Interviewer: The target is a DUF4286 domain-containing protein from Bacteroidota, possibly just one domain of it: MIIYNVTIQVDWSIHEDWLQWMNSVHIPETLNTGMFTHHRLVRLLEVEETDGPTYAVQYFTPTVFNYHQFKDNFSGYIRQKEIENWGDKMISFATVMQVVDEV

The starting design is a nanobody, numbered sequentially rather than by an antibody scheme: QVQLQESGGGLVQPGGSLRLSCTASESIDSDAIVGWYRQISGKERELVARIFLGVDKTDYSDSVKGRFTITRDNTKNTVYLQMNSLKRGDTAVYYCNARWLDPKGLYDIWGQGTQVTVSS

Predicted starting complex, target first:
Amino acid sequence: MIIYNVTIQVDWSIHEDWLQWMNSVHIPETLNTGMFTHHRLVRLLEVEETDGPTYAVQYFTPTVFNYHQFKDNFSGYIRQKEIENWGDKMISFATVMQVVDEV
Amino acid sequence: QVQLQESGGGLVQPGGSLRLSCTASESIDSDAIVGWYRQISGKERELVARIFLGVDKTDYSDSVKGRFTITRDNTKNTVYLQMNSLKRGDTAVYYCNARWLDPKGLYDIWGQGTQVTVSS
Repeated sequence: MIIYNVTIQVDWSIHEDWLQWMNSVHIPETLNTGMFTHHRLVRLLEVEETDGPTYAVQYFTPTVFNYHQFKDNFSGYIRQKEIENWGDKMISFATVMQVVDEV
Repeated sequence: QVQLQESGGGLVQPGGSLRLSCTASESIDSDAIVGWYRQISGKERELVARIFLGVDKTDYSDSVKGRFTITRDNTKNTVYLQMNSLKRGDTAVYYCNARWLDPKGLYDIWGQGTQVTVSS
């Protein structure tokens, strides 16, 4: 199991609108690529929030091949839409992880 | 620590051109937002141009659209501002800014500035 994790800080000024857009637009669009089976959206606790809250969205896929297909064919235009909507009021980084154990 | 160094400022006549450079002391995040800001004497710092490195998207303030161009050279860790058709109102200190997020947190780094003076 592979996790494509995106950690995102959002400006307080866009927080509620961004969260609604994440749930209604961005996450469905990412899942509709067919590369991921499901997602998890979490808010980071115990972090500095002066400039805004921090979230992580995790997308799950059985193979690294599906992640590479997403990266090569979809991630660019999805990222461009993020920037068109939110500019510099959201900022993020991604981490690709493999599940090594779970209960 | 990452440092930004601006260069290329100076004195130029109206209608002239300058190219500013912003060089990072080490490679920065490939998804960083790099921008040029200016401070006109007696005013607050304002955005001039920015580039979203991850997607190569650029934004310009209305006052510089069509005259200024922001570009990058990843091999030199450098972002440029080409300033054409300079006006007296472009006289300011120009600052470079880089912002990114990584596991250590948010980075928001400023250079010390370079003076641009447009005068006959």

How does it sit?

Designer: The structures and binding effects here are all computed, with no experimental measurements behind them. In CDR2, Phe52, Val55 and Lys57 lie against a target helix bearing Arg79 and Ile83, with Phe52 also reaching the target's loop residue Gly87. Next door, the target's Asp88 forms salt bridges with the binder's Arg50 and Arg99 and touches its Ile33. In CDR3, Leu101, Pro103 and Leu106 rest on the target's strands, around Ile91 and Phe93.

Interviewer: What happens on changing the binder's lysine 57 to tyrosine?

Designer: Predicted affinity increases, and this mutant becomes the current lead. The lysine touches only Ile83 on the target helix, whereas the tyrosine also covers Gln80 and Glu84. A broad, uncharged side chain probably suits that surface better.

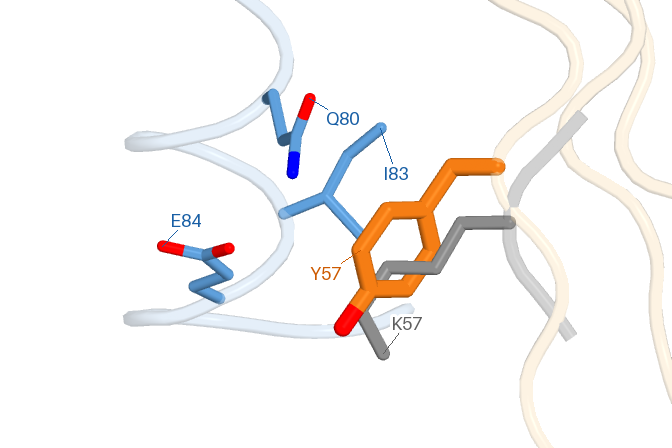
Lysine 57 to tyrosine beside Gln80, Ile83 and Glu84, with the old side chain gray, the new one orange and target residues blue. Throughout, dashed lines are the polar contacts of just the one model drawn; the text follows the consensus of the predictions, so the two can differ.

Interviewer: And tyrosine 57 to methionine?

Designer: Predicted affinity is about the same, so tyrosine stays. Methionine keeps the target's Gln80 and Ile83 but gives up Glu84, which suggests that neither that contact nor an aromatic ring is essential here.

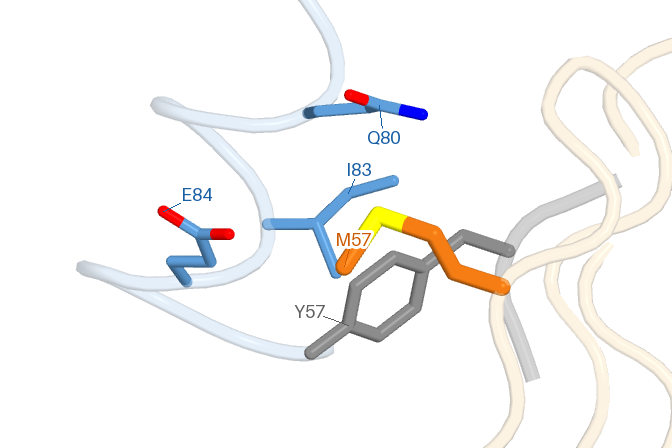
Tyrosine 57 to methionine, with the target's Gln80, Ile83 and Glu84.

Interviewer: Elsewhere in CDR2, what about phenylalanine 52 to leucine?

Designer: The modelled interaction gets much weaker. Leucine still meets the target's Ile83 but trades Gly87 for Arg79. Its neighbours rearrange too: the binder's Arg50 loses its salt bridge to Asp88 and settles against Gly87, while Val55 moves from Arg79 to Gly76. The smaller, branched side chain seems unable to stand in for a flat ring.

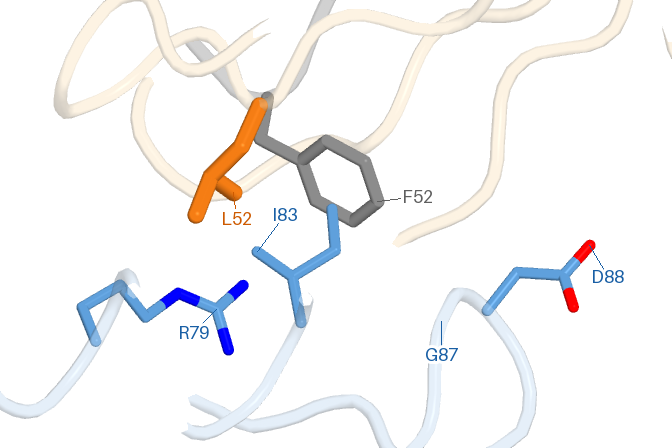
Phenylalanine 52 to leucine, with the target's Arg79, Ile83, Gly87 and Asp88.

Interviewer: In CDR3, how does leucine 101 to arginine fare?

Designer: It is predicted to destabilize the complex severely. Leucine nestles among the target's Thr7, Ile8, Ile91, Ser92 and Phe93, while the mutant has no reliable modelled placement. A long, charged side chain is probably a poor match for this largely nonpolar patch.

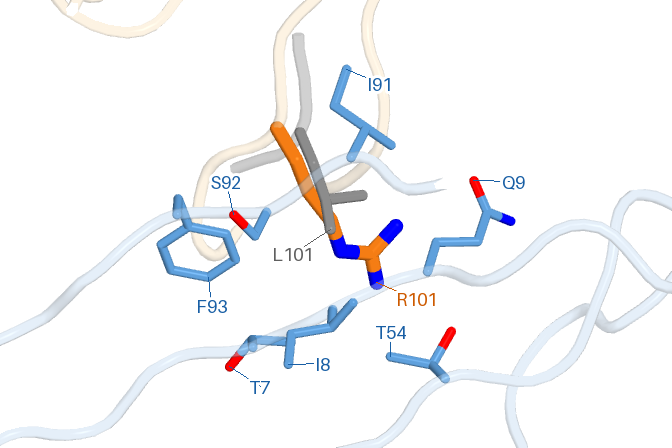
Leucine 101 to arginine, with target residues including Thr7, Ile8, Ile91 and Phe93.

Interviewer: What does phenylalanine 52 to tyrosine do?

Designer: Predicted affinity decreases. The ring holds on to the target's Ile83 but loses Gly87, and the binder's Ile33 comes away from Asp88. The extra hydroxyl may be awkward to accommodate where the helix meets the loop.

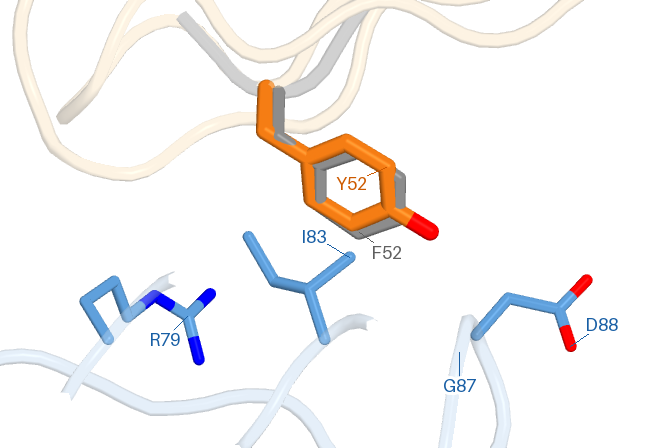
Phenylalanine 52 to tyrosine, with the target's Arg79, Ile83, Gly87 and Asp88.

Interviewer: And aspartate 102 to phenylalanine?

Designer: Predicted affinity decreases sharply. The aspartate only grazes the target's Phe93. The new ring does lie against it, but the binder's Pro103 loses its own contact there. That exchange hardly explains so large a drop, though the CDR3 loop's shape may be disturbed.

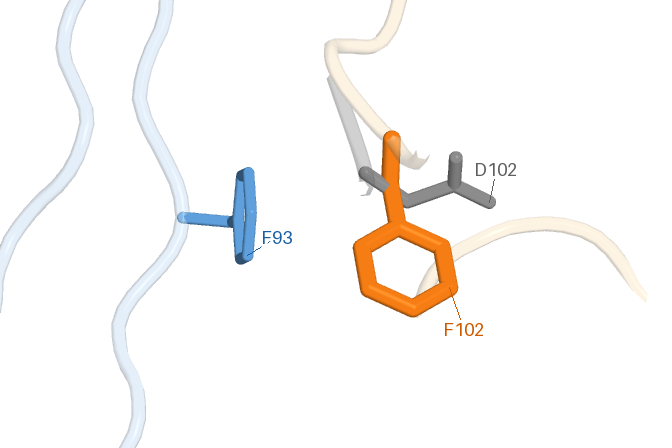
Aspartate 102 to phenylalanine, with the target's Phe93.

Interviewer: What comes of leucine 106 to valine?

Designer: The modelled interaction gets weaker. Leucine rests against Ile91 on the target strand, while valine just brushes Gln9. Being a carbon shorter, it apparently cannot reach that hydrophobic partner.

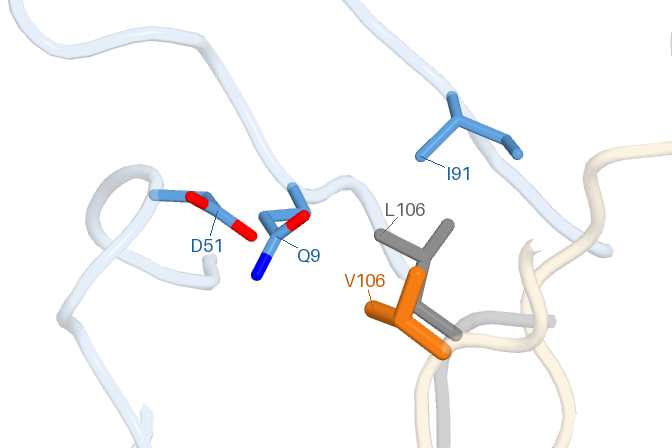
Leucine 106 to valine, with the target's Gln9, Asp51 and Ile91.

Interviewer: How about leucine 101 to valine?

Designer: This substitution is predicted to destabilize the complex greatly. Leucine's contacts across the target's strands give way to an uncertain binding arrangement. Since valine is also nonpolar, the site seems to need leucine's reach and shape as well as its hydrophobicity.

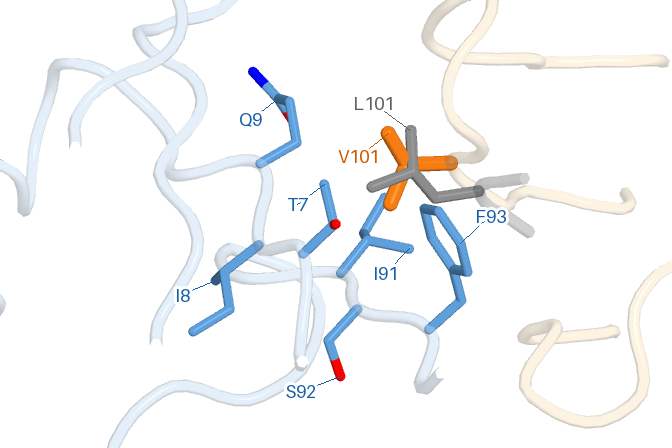
Leucine 101 to valine, with target residues including Thr7, Ile8, Ile91 and Phe93.

Interviewer: And leucine 106 to isoleucine?

Designer: Predicted affinity decreases, even though isoleucine keeps the target's Ile91 and adds Gln9. The contacts don't account for that. Isoleucine and valine both branch right beside the backbone, so that shape may be the shared difficulty, and reach alone cannot be the explanation.

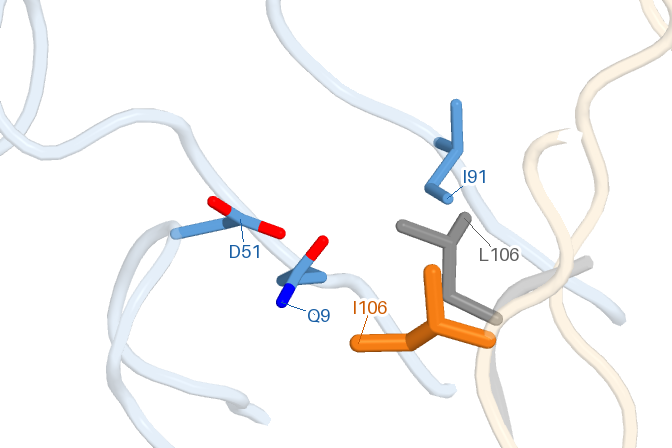
Leucine 106 to isoleucine, with the target's Gln9, Asp51 and Ile91.

Interviewer: What is the effect of phenylalanine 52 to aspartate?

Designer: The modelled interaction gets far weaker, with no dependable pose for the mutant. The ring that covers the target's Ile83 and Gly87 is replaced by a small negative group, which probably fits badly between a hydrophobic side chain and the acidic Asp88.

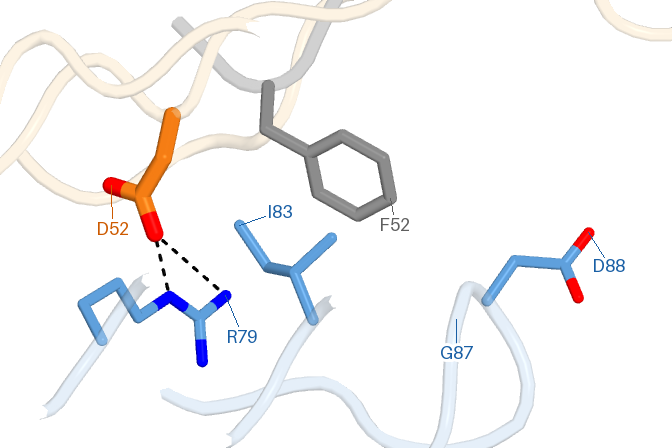
Phenylalanine 52 to aspartate, with the target's Arg79, Ile83, Gly87 and Asp88.

Interviewer: And phenylalanine 52 to histidine?

Designer: There is a large decrease in predicted affinity. Histidine touches the target's Ile83 but not Gly87, and the binder's Arg99 loses its salt bridge to Asp88. Being aromatic is apparently not enough when the ring is smaller and polar.

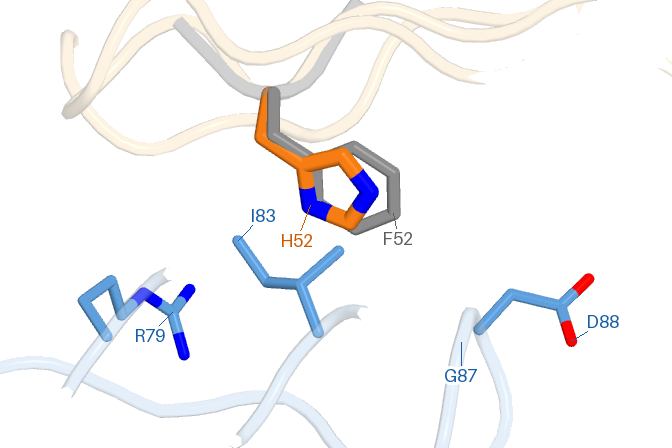
Phenylalanine 52 to histidine, with the target's Arg79, Ile83, Gly87 and Asp88.

Interviewer: What about arginine 50 to lysine?

Designer: The modelled interaction gets stronger, so the current lead now carries Lys50 along with Tyr57. Lysine keeps the salt bridge to the target's Asp88 without pressing against it as arginine does. In this lead the binder's Phe52 also touches Asp88, so the slimmer side chain may leave the ring more room.

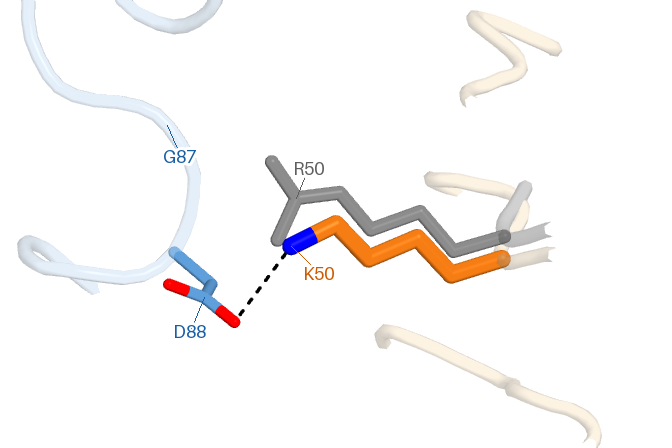
Arginine 50 to lysine, with the target's Gly87 and Asp88.

Interviewer: On that background, how does phenylalanine 52 to asparagine do?

Designer: It is predicted to destabilize the complex heavily. Phenylalanine spans the target's Ile83, Gly87 and Asp88, whereas the mutant cannot be placed with confidence. Asparagine is neutral, so a small polar group seems to be a problem even without a charge.

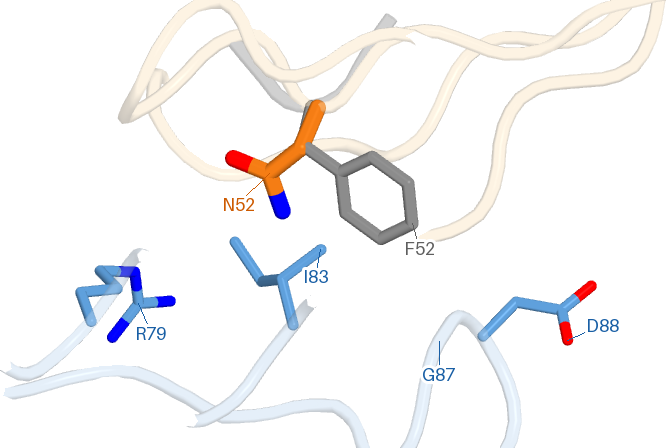
Phenylalanine 52 to asparagine, with the target's Arg79, Ile83, Gly87 and Asp88.

Interviewer: And phenylalanine 52 to lysine?

Designer: Predicted affinity decreases steeply. Lysine hydrogen-bonds to the target backbone at Gly87 and Met90, but abandons Ile83 and brings its positive charge close to Arg79. The binder's Asp31 gains a salt bridge to Arg79 and hydrogen bonds to Ser92, while Tyr57 loses Glu84 and Arg99 loses its bridge to Asp88. The new polar bonds apparently cannot pay for the missing ring and the likely repulsion.

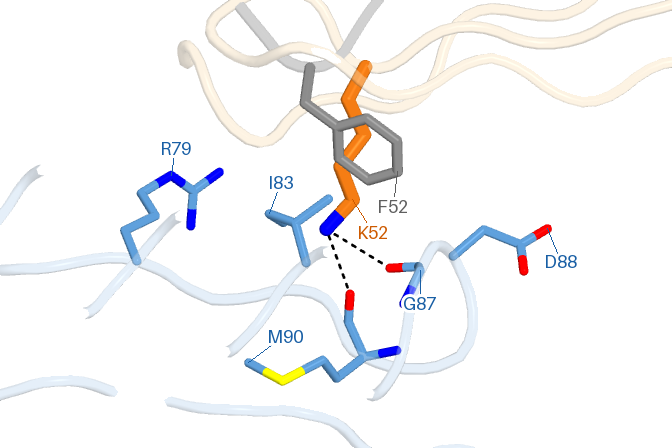
Phenylalanine 52 to lysine, with the target's Arg79, Ile83, Gly87, Asp88 and Met90.

Interviewer: In CDR1, what happens with aspartate 31 to threonine?

Designer: The modelled interaction gets much weaker. Both residues merely skim the target's Ser92, so direct contacts don't explain it. The negative charge may matter, given the target's Arg79 nearby.

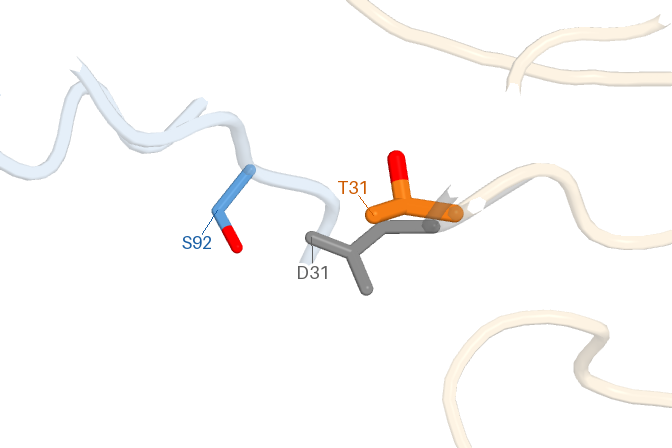
Aspartate 31 to threonine, with the target's Ser92.

Interviewer: And aspartate 31 to glutamate?

Designer: Predicted affinity is essentially unchanged, and aspartate stays. The faint contact shifts from the target's Ser92 to Arg79. Taken with the threonine mutant, this suggests that the charge counts for more than the exact length.

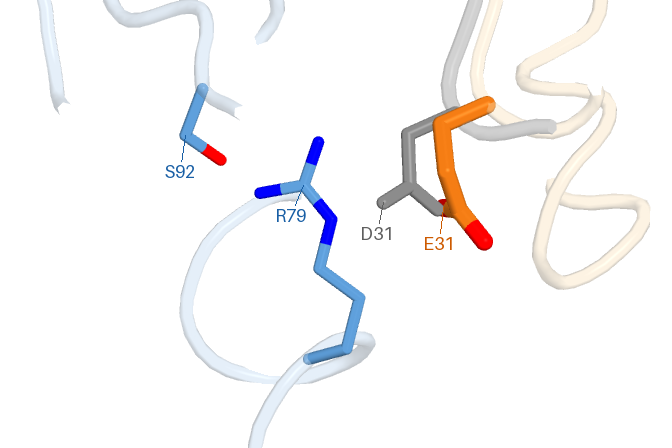
Aspartate 31 to glutamate, with the target's Arg79 and Ser92.

Interviewer: What does glycine 54 to valine do?

Designer: It is predicted to stabilize the complex, and Val54 joins the current lead. Glycine makes no lasting contact with the target, while valine leans on Arg79. Arginine has a hydrocarbon stem beneath its charged tip, which a nonpolar side chain can plausibly cover.

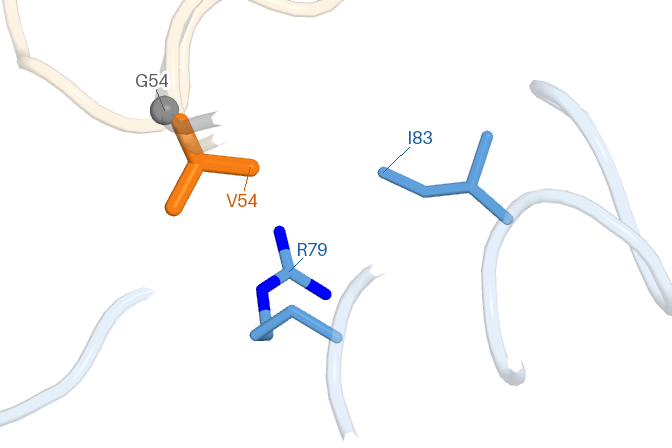
Glycine 54 to valine, with the target's Arg79 and Ile83.

Interviewer: And valine 54 to isoleucine?

Designer: The modelled interaction holds about steady, so valine is kept. Isoleucine meets the same target residue, Arg79, and the binder's Asp31 settles against Ser92. The extra carbon seems to be tolerated without adding anything useful.

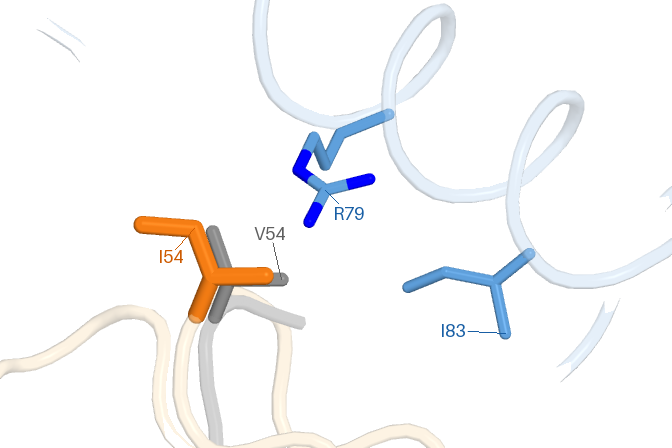
Valine 54 to isoleucine, with the target's Arg79 and Ile83.

Interviewer: With Lys50 and Val54 in place, what about tyrosine 57 to methionine?

Designer: Predicted affinity again barely moves, and tyrosine remains. Methionine keeps the target's Gln80 and Ile83 and drops Glu84, while the binder's Val55 loses Gly76. Either side chain appears to cover the helix adequately.

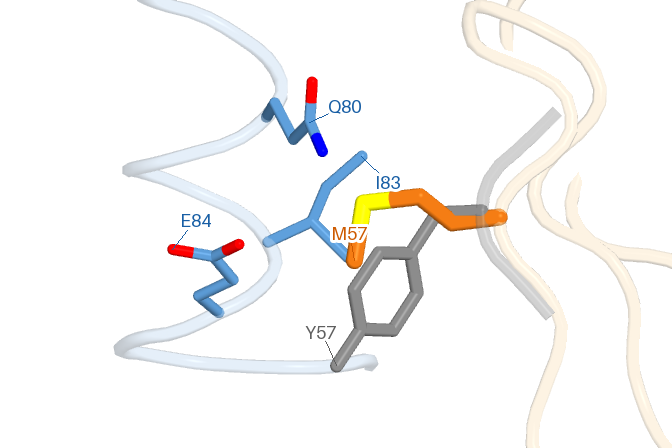
Tyrosine 57 to methionine, with the target's Gln80, Ile83 and Glu84.

Interviewer: Which design is best overall?

Designer: The one combining lysine 57 to tyrosine, arginine 50 to lysine and glycine 54 to valine. Its predicted affinity is far higher than the starting design's, and its interface is modelled with confidence, including a salt bridge from its Asp31 to the target's Arg79.

Its sequence is: QVQLQESGGGLVQPGGSLRLSCTASESIDSDAIVGWYRQISGKERELVAKIFLVVDYTDYSDSVKGRFTITRDNTKNTVYLQMNSLKRGDTAVYYCNARWLDPKGLYDIWGQGTQVTVSS

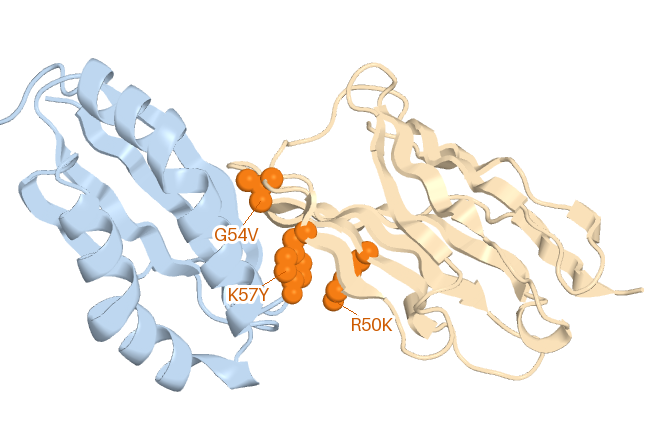
The whole final complex, with the target pale blue, the binder pale orange and the side chains that differ from the start as orange spheres.

Interviewer: So what does this target want from a binder?

Designer: The predictions favor two hydrophobic anchors: the binder's Phe52 over the target's Ile83, Gly87 and Asp88, and its Leu101 on the strands around Ile91 and Phe93. Leucine is also preferred at binder position 106, against the target's Ile91. Along the target helix, they favor tyrosine or methionine at binder position 57, and valine or isoleucine at 54. For charges, they favor lysine at 50, paired with the target's Asp88, and an acidic residue at 31, near its Arg79.

They argue against smaller, polar or charged replacements for either anchor, even an added hydroxyl at 52. Valine or isoleucine at 106, phenylalanine at 102 and threonine at 31 are also predicted to weaken binding.